Antibody recognition of the HopJ type III effector protein

The surface that the antibody covered on HopJ, a bacterial type III effector protein, was made of several helices and the loops beside them. The heavy chain lay over a hydrophobic patch flanked by glutamates, while the light chain met a polar stretch of asparagine, serine and threonine.

Target sequence: MTAETKDLTAFLTHINRALTEVEFEQTMAVIEHNYDYTPTAFKNGDTENEAGTNAGSCKIFAFAQLNNLSESTTLALFGKYYREDVLGNPEGDDHANIRNFIEYGWNGIKFDGQALTAKA

Starting antibody Fv: VH: EVQLVQSGAEVKKPGASVKVSCKASGYTFTFYQMHWVRQAPGQGLEWIGGIRRKSGITYYRRKFQGRVTMTADTSTSTVYMELSSLRSEDTAVYYCARLGLLGLLPEDGFDYWGQGTLVTVSS VL: DVQVTQSPSSLSASVGDRVTITCRSSQSLLYNDGRNYLSWYLHKPGKAPQLLIYDASRRASGVPDRFSGSGSGTDFTLTISSLQPEDFATYYCLQSLEYPYTFGQGTKVEIK

Modelled complex:
């Protein structure tokens, strides 16, 4: 295991043990440490995301697919945007990508290319 | 408070169909899947299937495929399960159950259940 | 399909006894996210099932401390540390890792 693979493994272990303590900024840092990002268009249920928009969602869904994460774990990676903004406001219209992923799951996600490439 | 209220008991003849409703209230989050589980007399619990409420994406146990249809009406927060071509072995109590977000986010465990609907299939 | 098998099928116990029920899965229920997709339920005739344990070892809200779950992968245990009168029921494990979701056959806990 490389130091970067070990950091990724430590992060994935952390989120399982402390789902309510995952922060969006931690997720972004782990992704950026371990992967090179290429803005990529993707569909998420009813939501169409152009390349270069919604970069947080683009990174999280790509990261979660590459690591075969469950729908629930993937939602946890959004931190307070999911657990407070979305779960605390079920009838809201903010965070469309989170709300669509809850409804459609992995079956609703389709990328036009590779958003994340593992660093050498 | 979360409540799942099911429709009343039904008596049906073999070959008929039954449609059981499950109305959610007490601020049921639109994010939850609804699943159906039954228990025939003297038997254990048996998973039938589940539905994502808005998209209508369904998952059915193979033995029920072709006989079961699950639907949802988001305007009334109600899920339905219809079972056709009824047989005597379909006599059971049918439960709706919400797939929970326990520990905030795991997709495991049925955290709230309806009261159950007895369906009796007899000649 | 993933099969889960409970042991024993039934047992007799007295109030205050320690009760242990096992659940064995034909496939590992431990996913790459480090979670076990195994839950435990209590079911009494005429009542809806009640969730006790999720993720193999986490108590659901409102479930008394006498209930505990353990195990990982294929072998899981539900323990009731000091059986109470309301605990006489049938207990089920459920795997929810993959469709079809499957329950164990049940363990009936009866008063001695």
């Amino acid at each position: 295991m490389t130091a970067e693979t070990k950091d990724l493994t430590a992060f994935l272990t952390h989120i399982n043990r402390a789902l309510t303590e995952v922060e969006f900024e931690q997720t972004m840092a782990v992704i950026e440490h371990n992967y090179d990002y290429t803005p990529t268009a993707f569909k998420n249920g009813d939501t169409e995301n152009e390349a270069g928009t919604n970069a947080g969602s683009c990174k999280i869904f790509a990261f979660a697919q590459l690591n075969n994460l469950s729908e629930s774990t993937t939602l946890a990676l959004f931190g307070k945007y999911y657990r407070e903004d979305v779960l605390g406001n079920p009838e809201g219209d903010d965070h469309a990508n989170i709300r669509n992923f809850i409804e459609y799951g992995w079956n609703g996600i389709k990328f036009d290319g590779q958003a994340l490439t593992a660093k050498a | 408070e979360v409540q799942l209220v099911q429709s009343g008991a039904e008596v049906k003849k073999p070959g008929a169909s039954v449609k059981v409703s499950c109305k959610a209230s007490g601020y049921t989050f639109t994010f939850y899947q609804m699943h159906w589980v039954r228990q025939a007399p003297g038997q254990g619990l048996e998973w039938i299937g589940g539905i994502r409420r808005k998209s209508g994406i369904t998952y059915y146990r193979r033995k029920f495929q072709g006989r079961v249809t699950m639907t949802a009406d988001t305007s009334t927060s109600t899920v339905y399960m219809e079972l056709s071509s009824l047989r005597s072995e379909d006599t059971a109590v049918y439960y709706c159950a919400r797939l929970g977000l326990l520990g905030l986010l795991p997709e495991d465990g049925f955290d709230y259940w309806g009261q159950g609907t007895l369906v009796t299939v007899s000649s | 399909d993933v099969q889960v098998t409970q042991s024993p099928s039934s047992l007799s116990a007295s109030v205050g006894d320690r009760v242990t029920i096992t659940c064995r899965s034909s496939q590992s229920l431990l996913y790459n996210d480090g979670r076990n997709y195994l839950s435990w339920y209590l079911h009494k005739p005429g009542k809806a099932p009640q969730l006790l344990i999720y993720d193999a070892s986490r108590r659901a809200s409102g479930v008394p401390d006498r209930f505990s779950g353990s195990g990982s992968g294929t072998d899981f245990t539900l323990t009731i540390s000091s059986l109470q009168p309301e605990d006489f029921a049938t207990y089920y494990c459920l795997q929810s890792l993959e469709y079809p979701y499957t329950f164990g056959q049940g363990t009936k806990v009866e008063i001695k």

All structures and outcomes here came from computational prediction, and none was measured in an experiment. Residues are numbered sequentially along each chain, not by an antibody scheme. Each candidate was made from and compared with the working design, the best found up to that point.

The first candidate carried heavy-chain R52K. In CDR-H2, the arginine formed a salt bridge with target Glu71, hydrogen-bonded to the Ile102 backbone and rested against Glu103. The candidate ranked about the same and was not kept. Lysine contacted only target Glu103, adding a hydrogen bond to its backbone that may have offset the losses. Elsewhere, heavy-chain Leu104 left target Arg83.

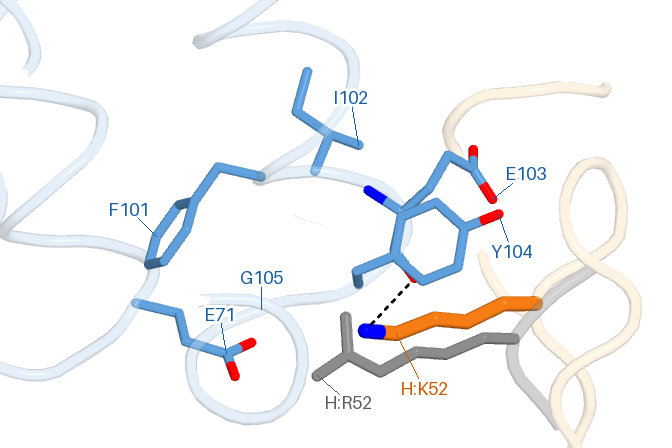
Heavy-chain R52K near target Glu71, Ile102 and Glu103, with the old side chain gray, the new one orange and target residues blue. Throughout, dashed lines are the polar contacts of just the one model drawn; only those that persist from model to model count as bonds in the text.

Light-chain D33N altered a CDR-L1 aspartate that hydrogen-bonded to target Ser70 and Thr73. The modelled interface deteriorated sharply, and the antibody could no longer be placed reliably. Since asparagine is nearly the same size, the two hydroxyls probably favored a charged acceptor over a neutral amide.

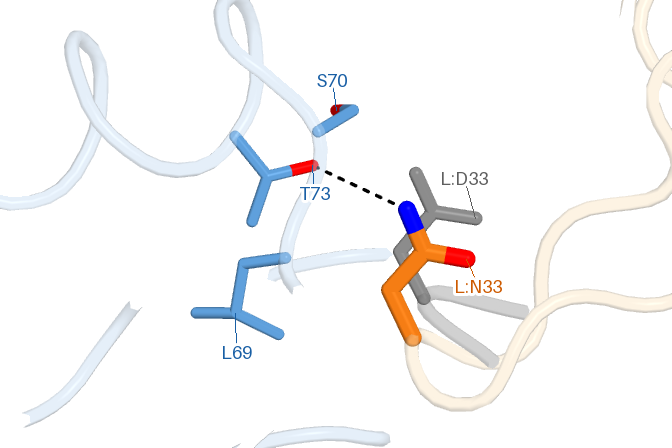
Light-chain D33N with target Leu69, Ser70 and Thr73.

Heavy-chain F31Q replaced a CDR-H1 ring that lay against target Val86, Leu87, Pro90 and Ile102. This candidate was predicted to bind far worse. No dependable arrangement emerged, but a polar glutamine would plausibly cover those hydrocarbon side chains poorly.

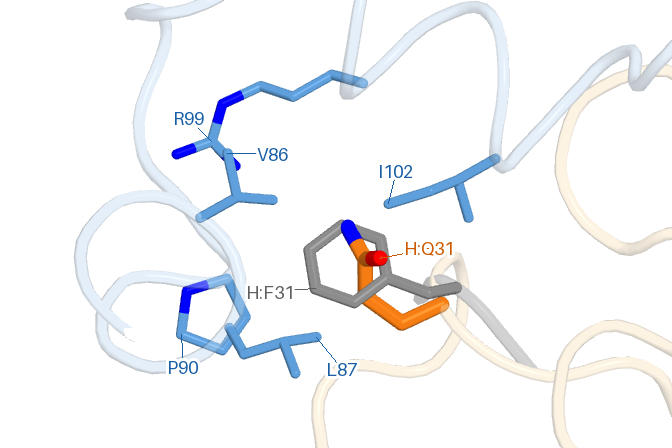
Heavy-chain F31Q overlaid on the working design's pose, with target Val86, Leu87, Pro90 and Ile102.

Heavy-chain S55D changed a serine that touched target Tyr104 and hydrogen-bonded to Glu103 through both backbone and side chain. The ranking held level, and serine stayed. Aspartate retained only the Tyr104 contact, while heavy-chain Phe31 lost target Leu87 and heavy-chain Arg52 lost target Ile102. New hydrogen bonds from heavy-chain Thr28 and Thr30 to target Glu91 and Glu103, respectively, may have compensated.

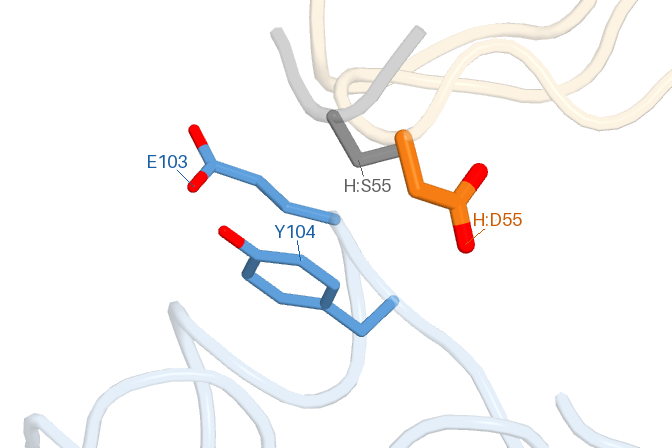
Heavy-chain S55D beside target Glu103 and Tyr104.

In heavy-chain K54Y, the original lysine leaned on target Glu103 and bonded to it through its own backbone. The modelled interaction got weaker. The resulting pose was uncertain, though losing a flexible, positive side chain beside a glutamate was a possible cause.

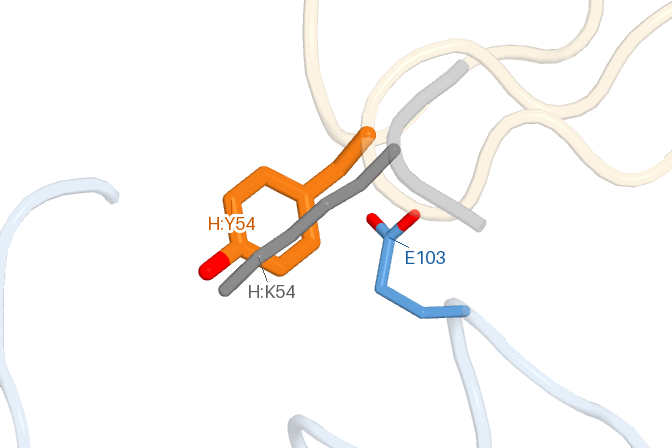
Heavy-chain K54Y next to target Glu103.

Heavy-chain G103L added bulk to a CDR-H3 glycine that only grazed target Leu19. Predicted binding was essentially unchanged, so glycine remained. The leucine reached target Thr20, Tyr82 and Arg83, and heavy-chain Leu102 gained target Leu19 and Ala76. However, heavy-chain Ser55 lost a hydrogen bond to target Glu103 and heavy-chain Leu104 lost target Arg83, suggesting an even trade.

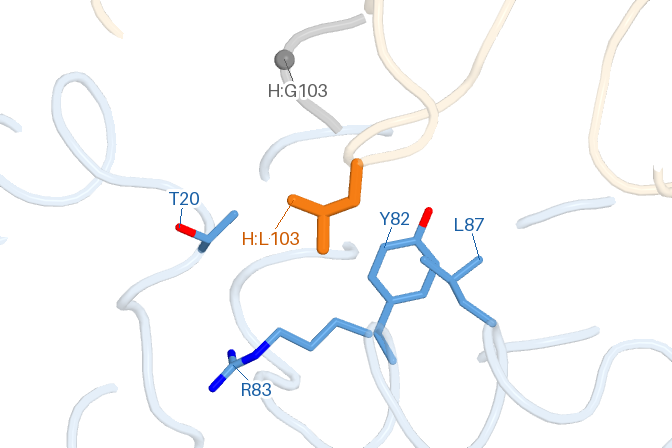
Heavy-chain G103L with target Thr20, Tyr82 and Arg83, the earlier antibody overlaid on the new pose.

The next candidate combined heavy-chain F29L+L105F with light-chain N32Q. The phenylalanine had no stable target contact, the leucine brushed target Leu19, and the asparagine hydrogen-bonded to the backbones of target Asn67 and Asn68. It ranked far worse and gave no trustworthy pose. A longer amide might have missed those backbone groups, but the combination could not show which mutation was responsible.

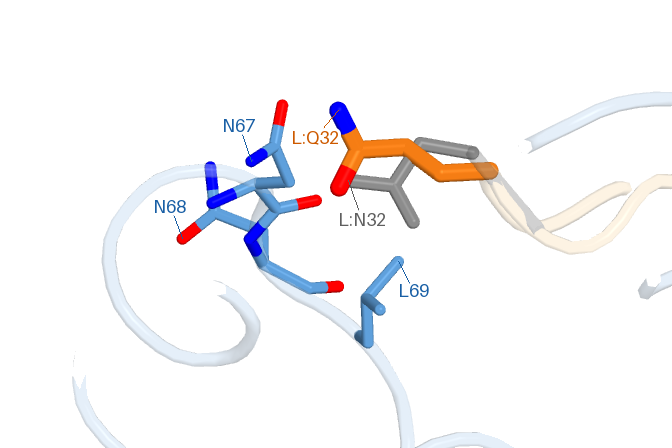
Light-chain N32Q against target Asn67, Asn68 and Leu69.

Light-chain R58S shortened a CDR-L2 arginine that hydrogen-bonded to the backbone of target Asn16. The modelled interaction was about as strong as before, and the mutation was dropped. Serine made no lasting contact, implying that the arginine's bond contributed little.

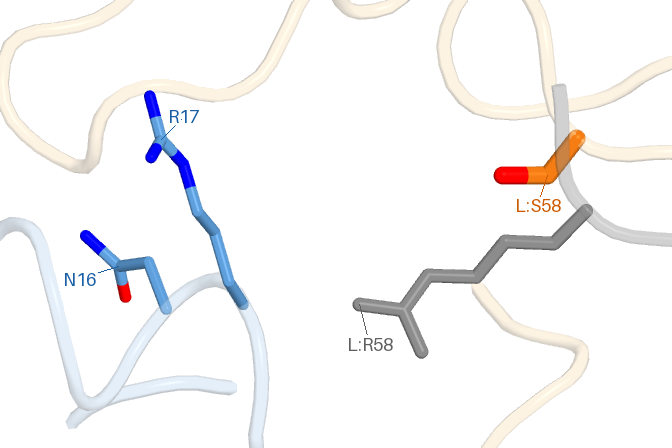
Light-chain R58S near target Asn16 and Arg17.

Heavy-chain F29S was then joined with light-chain D33N+R58L, changing the noncontacting phenylalanine, the aspartate bonded to target Ser70 and Thr73, and the arginine bonded to target Asn16. Predicted binding fell steeply, with no reliable placement. Light-chain D33N had done similar damage alone and could account for this result.

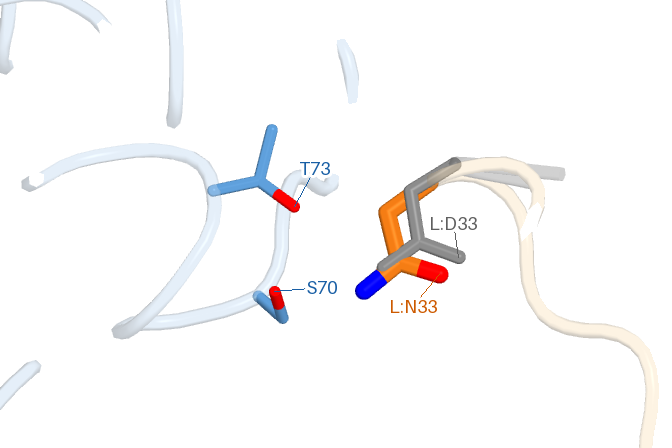
Light-chain D33N overlaid on the working design's pose, with target Ser70 and Thr73.

Heavy-chain F29L was also tried by itself, at a position without steady contact with HopJ. The candidate ranked worse, and its pose was doubtful. Interface contacts did not explain this, although the ring may have supported the loop that presents heavy-chain Phe31.

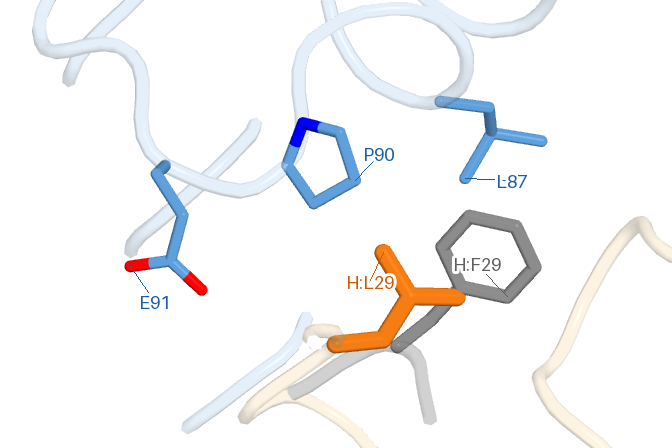
Heavy-chain F29L with target Leu87, Pro90 and Glu91.

Heavy-chain K54E+E107R came with light-chain D55Y. The lysine contacted target Glu103, while the glutamate and aspartate only skimmed target Ser72 and Asn16, respectively. The modelled interface deteriorated greatly, leaving no credible geometry. Repulsion between the new glutamate and target Glu103 was conceivable, but none of these mutations was tested alone.

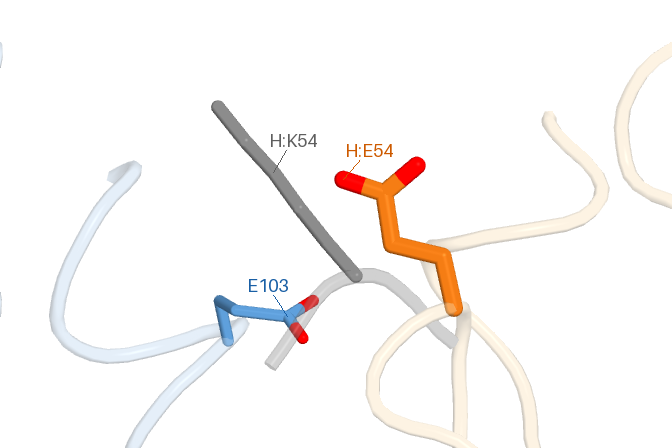
Heavy-chain K54E beside target Glu103.

Light-chain R58Q again replaced the arginine bonded to the target Asn16 backbone. The ranking scarcely moved, and the starting antibody remained the working design. Like serine, glutamine made no persistent contact, a further sign that this bond was dispensable.

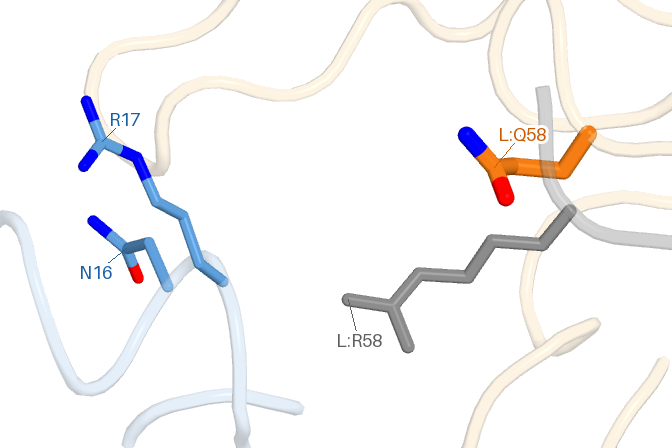
Light-chain R58Q near target Asn16 and Arg17.

Light-chain N32G+G34Q+R35N changed three CDR-L1 residues. The asparagine had bonded to the backbones of target Asn67 and Asn68, the glycine backbone to target Asn16, and the arginine to target Ser70 and Thr73 while lying against Asn16. The modelled interface improved, and this candidate became the working design. Light-chain Gly32 made a backbone-to-backbone hydrogen bond with target Asn68, while target Asn16 was brushed by the new glutamine and hydrogen-bonded by the new asparagine. Light-chain Asp33 gained a bond to the target Ser70 backbone, and light-chain Tyr31 lost one to the target Asn68 backbone. The loop may have settled better around its aspartate, though no single mutation could be credited.

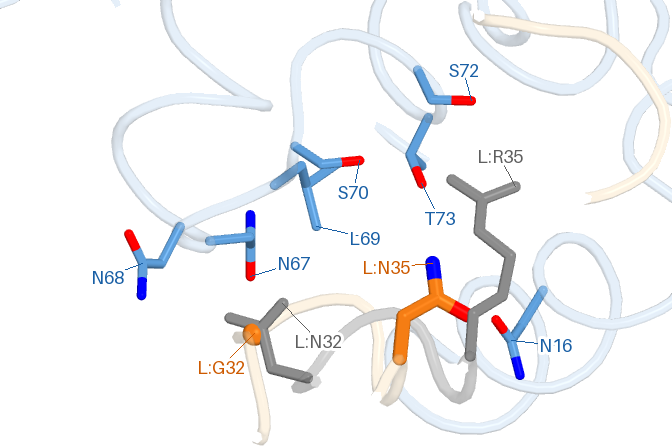
Light-chain N32G+R35N with target Asn16, Asn68, Ser70 and Thr73.

Heavy-chain E107G removed a CDR-H3 side chain that had no consistent target contact in this working design. The candidate was predicted to bind better and was carried forward. Glycine made no steady contact either, but heavy-chain Leu101 gained packing against target Leu87, as seen in the starting antibody. The benefit was probably indirect, through loop flexibility or the loss of a negative charge.

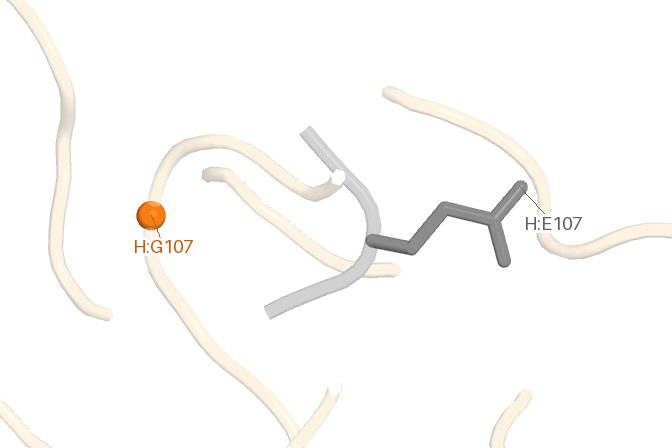
Heavy-chain E107G, with the earlier antibody overlaid on the new pose.

Heavy-chain L102V shortened a leucine that rested on target Ser72 and Leu75 and hydrogen-bonded through its backbone to Tyr82. The modelled interaction got weaker, so leucine was retained. Valine kept the packing but lacked the hydrogen bond, and heavy-chain Leu101 lost target Leu87. Branching closer to the backbone may have shifted CDR-H3.

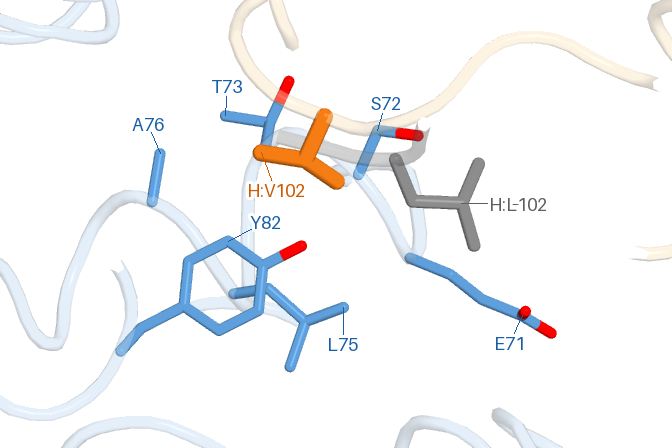
Heavy-chain L102V among target Ser72, Leu75 and Tyr82.

Light-chain Y31L replaced a tyrosine that hydrogen-bonded to target Asn68 and lay across Asn68, Leu69 and Ser70. It ranked better and was adopted. Leucine touched only target Ser70, against which light-chain Tyr37 now packed as well. Despite its reduced reach, the smaller side chain may have let the loop fit that serine more closely.

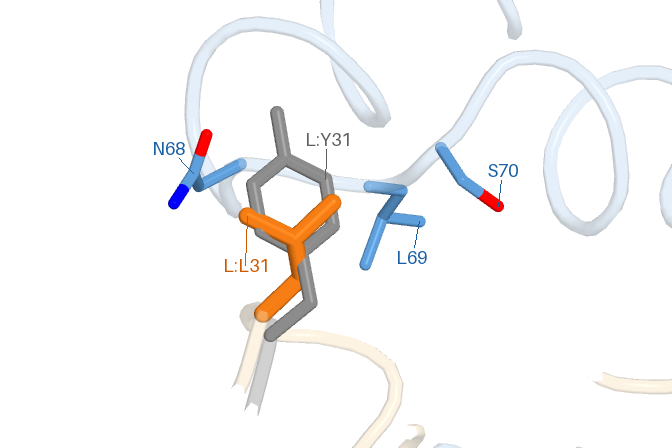
Light-chain Y31L with target Asn68, Leu69 and Ser70.

The best design overall carried heavy-chain E107G and light-chain Y31L+N32G+G34Q+R35N. It was predicted to bind far better than the starting antibody, and its interface was modelled with confidence.

Final sequence: VH: EVQLVQSGAEVKKPGASVKVSCKASGYTFTFYQMHWVRQAPGQGLEWIGGIRRKSGITYYRRKFQGRVTMTADTSTSTVYMELSSLRSEDTAVYYCARLGLLGLLPGDGFDYWGQGTLVTVSS VL: DVQVTQSPSSLSASVGDRVTITCRSSQSLLLGDQNNYLSWYLHKPGKAPQLLIYDASRRASGVPDRFSGSGSGTDFTLTISSLQPEDFATYYCLQSLEYPYTFGQGTKVEIK

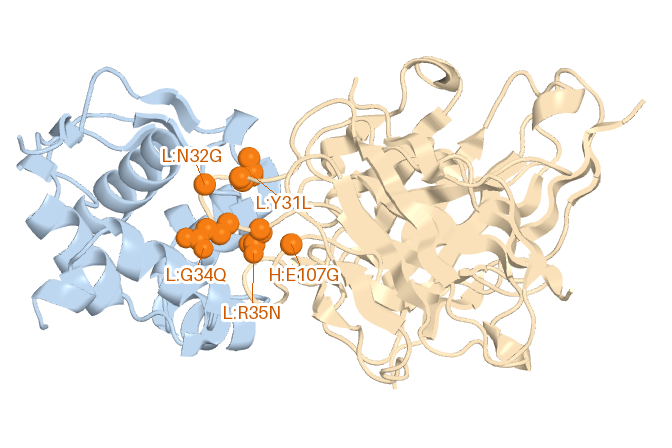
The whole final complex, with the target pale blue, the antibody pale orange and side chains that differ from the start as orange spheres.

The predictions favored two anchors: an aromatic heavy-chain Phe31 over target Val86, Leu87, Pro90 and Ile102, and a negatively charged light-chain Asp33 at target Ser70 and Thr73. A neutral amide was very costly at either position. In the heavy chain they also preferred lysine to tyrosine at 54 beside target Glu103, leucine to valine at 102 on target Ser72 and Leu75, and, outside direct contact, phenylalanine to leucine at 29 and glycine to glutamate at 107. In the light chain they favored leucine at 31 and, as a set, Gly32, Gln34 and Asn35 along target Asn68 and Asn16. Heavy-chain positions 52, 55 and 103 and light-chain position 58 tolerated the substitutions tried, without gain. Overall, the predictions favored keeping both anchors, avoiding added heavy-chain changes at 29, 54 and 102 of the kinds tried, and adjusting the fit of CDR-L1 and CDR-H3.